The target is a peptidase from Campylobacter.

Target sequence: MENIFLCSYFAEVASKINELVKFSGKKVAFIDTAAKFEEVNFYVGEAVEILENFGAKLTRIDLSCTQDLAAQISECDEFFVADDILNTINECDIIYISGGNTFYLLSELRKSHAAQAIKDAVQAGKIYIGESAGAVVAAPDTRYATLMDENSVNVSDFTGLNLVDFFIVPHFGCEPFIEATRETMKKFGNSCDLRPINNAEFISL

Starting nanobody (VHH), numbered sequentially along the chain: QLQLVESGGGLVQAGGSMRLSCAASRNIAHDRVGWHRQAPGKQRELVAKIVGEFISYADSVKGRFTISRDNTKNTVYLQMNSLKVEDTAVYYCAAQDPFGSEEYWGQGTQVTVSS

Co-folded model of the target and the binder:
């Protein structure tokens, strides 16, 4: 059974993924950490709305959230510590990782110790849905994304979740990413198995 | 740059039907496209949205309004059935490149529902 779904823009492909996954009644661990500091983040709210309209039950997770940060997220119903994050992942049917900044997401996956729990859950058959940055981190290594996202947190360990053995290039040929994705293919295409997809495509395994 | 032109508004009796059109100056098959309305003295509200194959509606219009798209004509439609006096508003079409920062708006079309 296919359990890994990688896309550029979930709203364009959600109905097609729903035909395979059947979101109704599923528990979703919805990780929106990648979008935390992004100016453009409408795709998070859209993905939540779409999943709920299909009948999914979402628990929103910000991997960076701690007791000390809870006051800054006044509308957050839950405070997440490492054990709570791991329990949410273990209890869900679907792990959803939103778009945003790839390297901020990667940094927070490490700090929260969630990376191994996600890998173990997906290897055990839980469904993984990765949008944009969430798709990129599924690769063995994320160094190829340095032309598409700013490494503002200065990660030096680019190891991805290694859920797939290829390197997805989301938003290929789509504004505002036309030049960035083209340059990525040029720079890394001879050394990485790059799989370009546009905003209306997804890859499933 | 994107230009949006709404048409199809006018006067209609309560219980009647009307179809609005939003014609775009370029292909918008992959844009987020929405219909919004602003009644006199009220805030503008989202009425219907189409994003890829996914469609959503405001609770106040569910079952009465239908959003659709004809990509060969770069046009998005709003079919409004069982119209009520409270549906009276200026209706606006809006479109946004999904990951762009800019949202483009038409100038609106008046819909007036008489009792």
């Amino acid at each position: 059974m296919e359990n890994i779904f990688l896309c550029s823009y979930f709203a364009e492909v959600a109905s097609k993924i729903n035909e395979l996954v059947k979101f109704s009644g599923k528990k979703v661990a919805f990780i929106d950490t990648a979008a935390k500091f992004e100016e453009v983040n409408f795709y998070v709210g859209e993905a939540v709305e779409i999943l709920e309209n299909f009948g999914a039950k979402l628990t929103r997770i910000d991997l960076s959230c701690t007791q000390d940060l809870a006051a800054q997220i006044s509308e957050c119903d839950e405070f997440f510590v490492a054990d709570d994050i791991l329990n949410t992942i273990n209890e869900c049917d679907i792990i959803y990782i939103s778009g945003g900044n790839t390297f901020y997401l990667l940094s927070e996956l490490r700090k929260s110790h969630a990376a191994q729990a996600i890998k173990d859950a997906v290897q055990a058959g839980k469904i993984y849905i990765g949008e944009s940055a969430g798709a990129v981190v599924a690769a063995p290594d994320t160094r190829y994304a340095t032309l598409m996202d700013e490494n503002s947190v200065n990660v030096s360990d680019f190891t991805g979740l290694n859920l797939v053995d290829f390197f997805i290039v989301p938003h290929f040929g789509c504004e505002p990413f036309i030049e960035a994705t083209r340059e990525t293919m040029k720079k890394f295409g001879n050394s990485c198995d790059l799989r370009p997809i546009n905003n209306a495509e997804f890859i499933s395994l | 740059q994107l230009q949006l032109v709404e048409s199809g508004g006018g006067l209609v009796q309560a219980g009647g039907s009307m179809r609005l059109s939003c014609a775009a100056s370029r292909n918008i098959a992959h844009d987020r496209v929405g219909w919004h309305r602003q009644a006199p003295g009220k805030q503008r509200e989202l009425v219907a949205k189409i994003v890829g194959e996914f469609i959503s509606y405001a609770d106040s219009v569910k079952g009465r309004f239908t959003i659709s798209r004809d990509n060969t004509k770069n046009t998005v439609y709003l079919q409004m059935n069982s119209l009520k006096v409270e549906d009276t508003a200026v209706y606006y079409c809006a479109a946004q490149d999904p990951f762009g920062s800019e949202e483009y708006w038409g100038q609106g079309t008046q819909v007036t529902v008489s009792s």

All structures and the direction of every binding change were computed, and none was checked by measurement.

The first trial, E53Q in the binder's CDR2, was disfavored by the calculation. It removed a negative charge while keeping the side chain's size. Neither the start nor the variant could be placed reliably on the target, so no contact could explain the result.

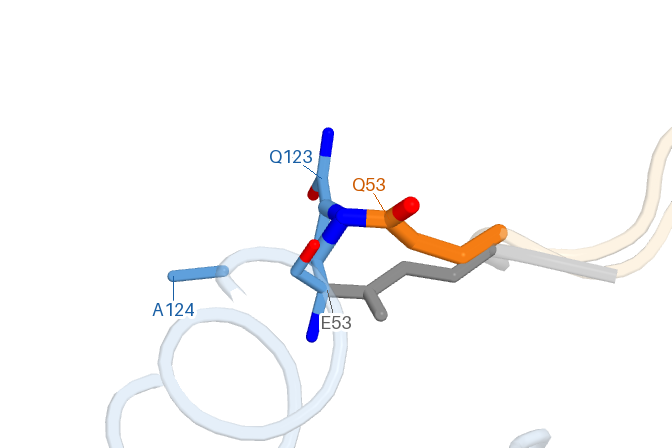
E53Q near target Q123 and A124, with the old binder overlaid on the new pose (old side chain gray, new one orange, target residues blue). The close-ups each come from a single predicted structure, whose polar contacts are dashed; the text counts only contacts that most of the models share.

Next, P98M in CDR3 was predicted to diminish binding. Methionine frees the backbone that proline restrains, so the loop may have lost useful stiffness, although the binding mode was uncertain both before and after.

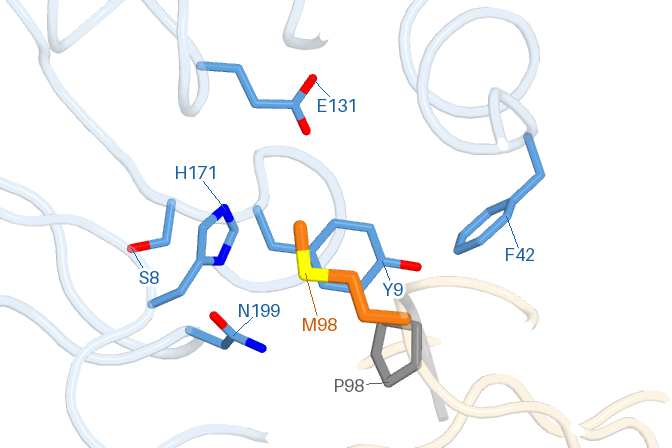
P98M with target S8, Y9, F42, E131, H171 and N199.

With R32T in CDR1, predicted affinity decreased. A long, positive side chain became short and neutral, but again there was no dependable complex to interpret. The start remained the parent sequence.

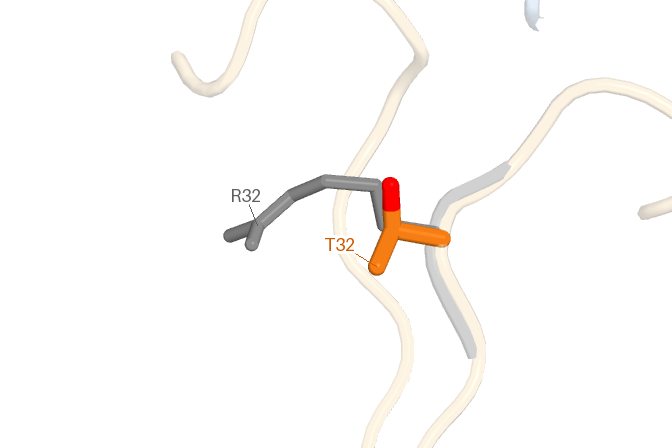
R32T, with the old binder overlaid on the new pose and no target residue near enough to draw.

G52A in CDR2 and G100M in CDR3 were tried together and were predicted to boost binding greatly. The nanobody now took up a well-defined position, with its A52 against target A11 and E12 in a helix, and its M100 against target E175 and P176 in a loop. Replacing glycines plausibly added packing surface and reduced flexibility, though the gain could not be assigned to either replacement alone. Both entered the parent sequence.

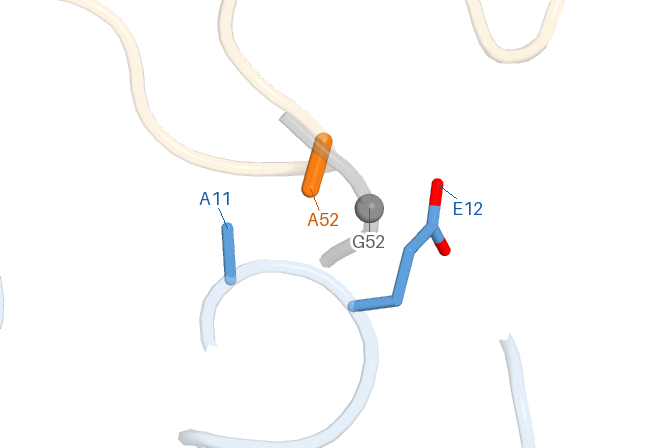
G52A with target A11 and E12.

H30N in CDR1 was strongly disfavored by the calculation. Binder H30 had formed a hydrogen bond to target E12, whereas the variant had no trustworthy placement. Asparagine can also donate hydrogen bonds, but it may have lacked the reach or geometry for this one. H30 stayed.

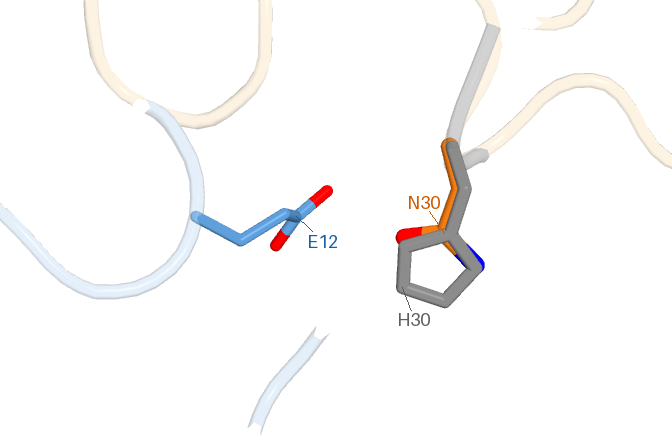
H30N near target E12, with the variant overlaid on the earlier design's pose.

The CDR3 pair M100D and E102Y was inferior by the score and was dropped. Where M100 had rested on target E175 and P176, D100 only grazed target V40 and P176, although binder H30 picked up packing against target E12. Binder position 102 made no lasting contact with either side chain. A short acid near target E175 could have cost packing and added repulsion, but an effect of the tyrosine could not be excluded.

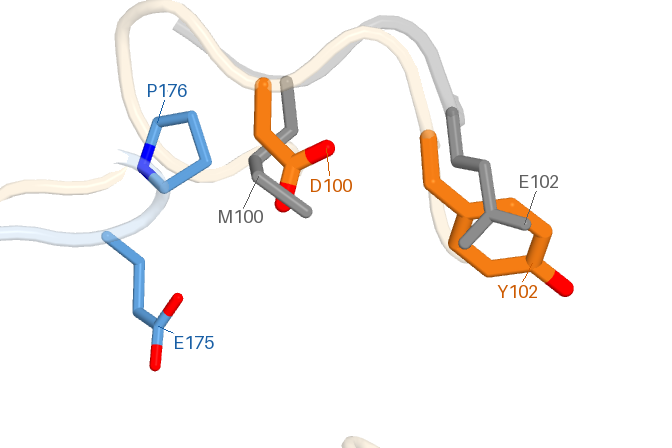
M100D and E102Y with target E175 and P176.

When F99W and E102Q were made in CDR3, predicted affinity increased. Binder F99 had sat among target Y9, Y43, H171 and F177, a largely aromatic pocket. W99 kept those partners and also reached target E131 and S132, while binder position 102 still had no stable partner. Better filling by the larger indole ring was a reasonable explanation, though this trial did not separate the two replacements. Both were carried forward.

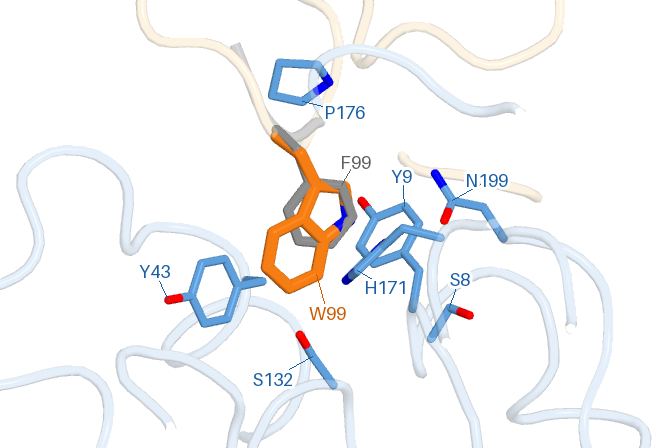
F99W with target S8, Y9, Y43, S132, H171, P176 and N199.

V51K in CDR2 was predicted to be severely damaging. Binder V51 had packed against target E46, so a lysine might seem to offer a salt bridge, yet the complex became poorly defined. The site probably suited a compact nonpolar group and left little room for a long, charged one. Valine was retained.

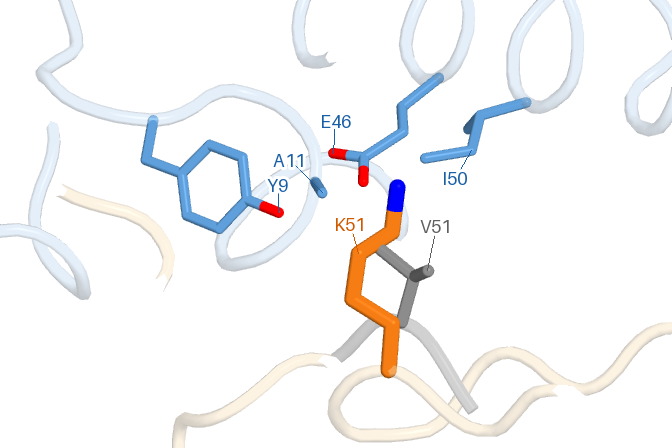
V51K near target Y9, A11, E46 and I50, with the variant overlaid on the earlier design's pose.

D97E in CDR3 was favored by the calculation and joined the parent sequence. Its own contacts explained little, since D97 had only brushed target F42 and E175, and E97 brushed just E175. Its neighbors shifted, however. Binder P98 and W99 gained packing on target F42 as binder Q96 lost it, M100 renewed its contact with target E175, and W99 left target E131 and S132. The extra methylene may therefore have acted by reseating the loop.

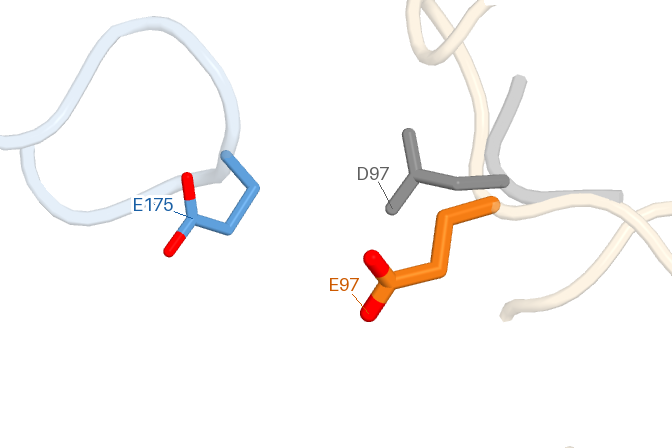
D97E with target E175.

Combining W99Q with M100G in CDR3 made predicted affinity decrease sharply, and neither was kept. In the parent sequence, W99 had nestled among target Y9, F42, Y43, H171, P176 and F177, with M100 covering target E175 and P176. The variant could not be positioned with confidence. Losing two large nonpolar side chains likely removed much of the loop's anchoring surface, though their separate shares were unknown.

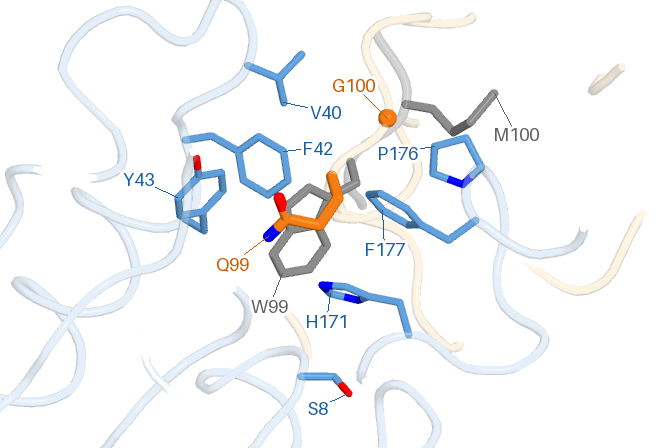
W99Q and M100G with target S8, V40, F42, Y43, H171, P176 and F177.

E53D in CDR2 was predicted to be advantageous and was adopted. Binder E53 had hydrogen-bonded to target S15, which the shorter D53 only skimmed. Meanwhile, binder V51 moved from target E46 to Y9, and binder F54 exchanged target A14 and the target's own F54 for target E49 and N53. This repacking may have outweighed the lost hydrogen bond. Unlike E53Q, the replacement preserved the charge, but that earlier trial had a different parent sequence and made a weak comparison.

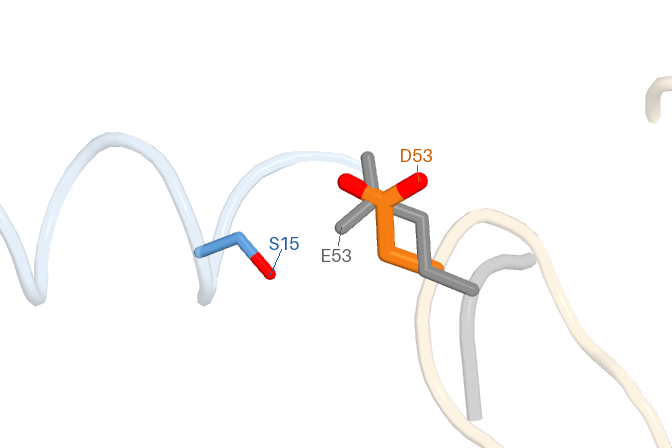
E53D with target S15.

F54R in the binder's CDR2 was far inferior by the score. The phenyl ring had lain across helical target residues E49, I50 and N53. Arginine kept only I50 of these and added a hydrogen bond to target S15. Target E49 also lost its salt bridge to binder K49 and its hydrogen bond to binder S56, and binder P98 came off target F42. New contacts from binder D53 to target S15 and from binder E97 to target E175 apparently did not compensate. The ring, which seemed to help seat CDR2, stayed.

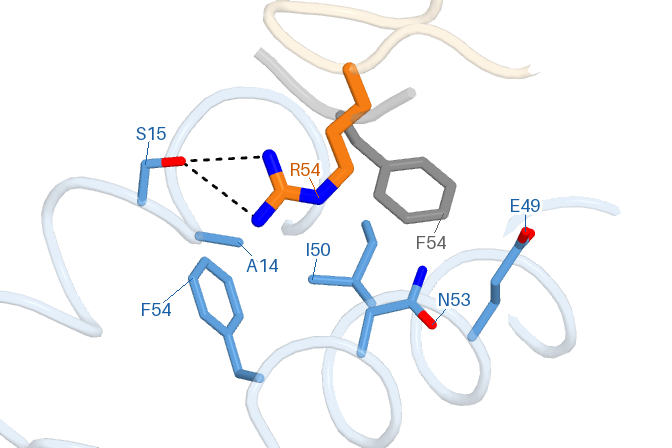
Binder F54R with target A14, S15, E49, I50, N53 and F54.

For R32G in CDR1, the prediction was greatly diminished binding, so arginine was kept. Binder R32 had leaned on target F42 and formed a salt bridge with target E46, while glycine held no persistent contact. Binder K49 switched its salt bridge from target E49 to E46, and binder V51 moved from target Y9 to E46. Binder F54 also lost target E49, and D53 gained a hydrogen bond to target S15. Arginine thus appeared to supply both packing and charge pairing, which these shifts could not replace.

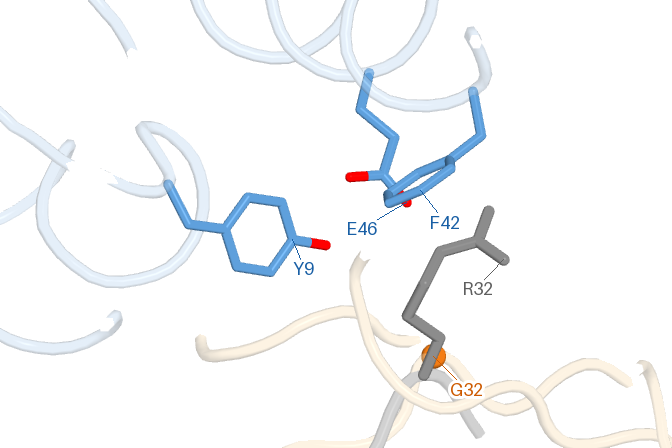
R32G with target Y9, F42 and E46.

S56N in CDR2 together with W99G in CDR3 was heavily disfavored by the calculation and was discarded. Binder S56 had hydrogen-bonded to target E49 and W99 had filled the aromatic pocket, but the variant gave no reliable binding mode. Emptying the pocket was a likely cause, although the bulkier asparagine could also have contributed.

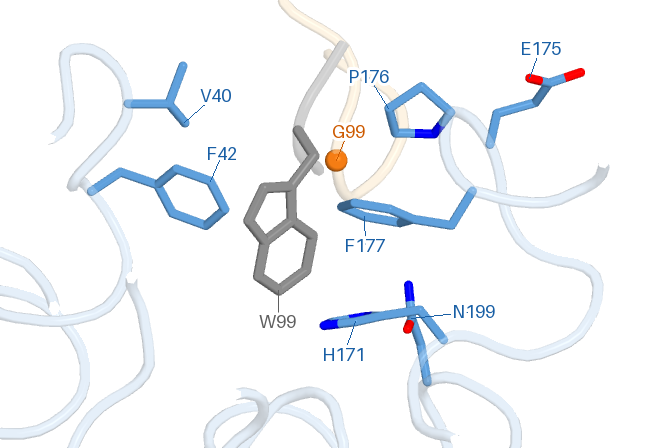
W99G near target V40, F42, H171, E175, P176, F177 and N199, with the variant overlaid on the earlier design's pose.

W99M alone in CDR3 was predicted to be damaging. Methionine still touched target Y9, Y43, H171 and F177, but it missed tryptophan's contacts with F42 and P176, and binder P98 lost target F42 as well. A flexible nonpolar chain could apparently occupy the pocket without filling it as well as a broad, flat ring. W99 remained.

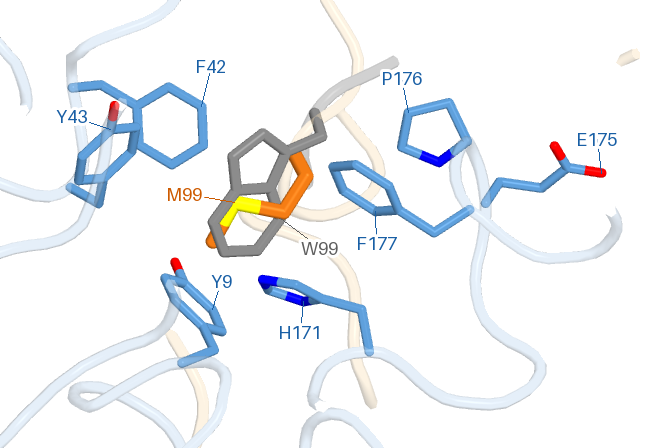
W99M with target Y9, F42, Y43, H171, E175, P176 and F177.

The best design of the series carried G52A, E53D, D97E, F99W, G100M and E102Q. It was far superior to the start by the score, and its interface was modelled with confidence.

Final sequence: QLQLVESGGGLVQAGGSMRLSCAASRNIAHDRVGWHRQAPGKQRELVAKIVADFISYADSVKGRFTISRDNTKNTVYLQMNSLKVEDTAVYYCAAQEPWMSQEYWGQGTQVTVSS

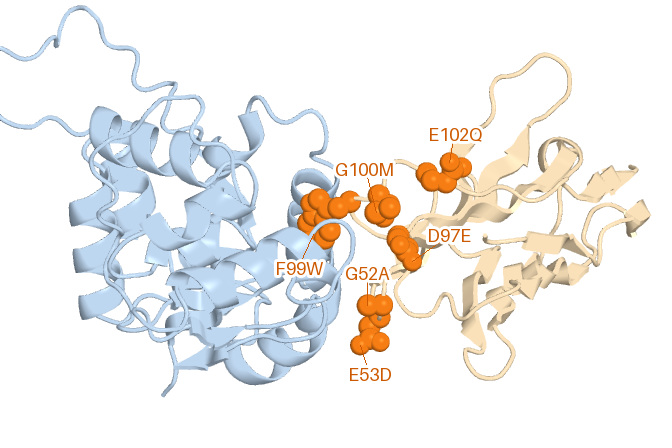
The whole final complex, with the target pale blue, the binder pale orange and side chains that differ from the start as orange spheres.

Against this target, the predictions favor a large aromatic residue at binder position 99, with tryptophan the best of those tried, to fill the pocket of target Y9, F42, Y43, H171, P176 and F177. They favor nonpolar neighbors too, with binder P98 on target Y9 and F42, and binder M100 on target E175 and P176. In CDR2, the preferred packing uses compact V51 and A52 against target Y9 and E12, respectively, and aromatic F54 against target E49, I50 and N53.

The target's acidic helical residues are best met by positive charges or hydrogen-bond donors: binder H30 for target E12, binder R32 for target E46, and binder K49 and S56 for target E49, though these last two were never varied alone. At the edge of the interface, binder D53 and E97 are favored, probably for how they position their neighbors.

The predictions argue against shrinking binder positions 32 and 99, putting asparagine at 30, or placing long positive side chains at 51 and 54, even with target acids nearby. Glycine or aspartate at 100 also looks unfavorable, although that evidence comes only from paired replacements.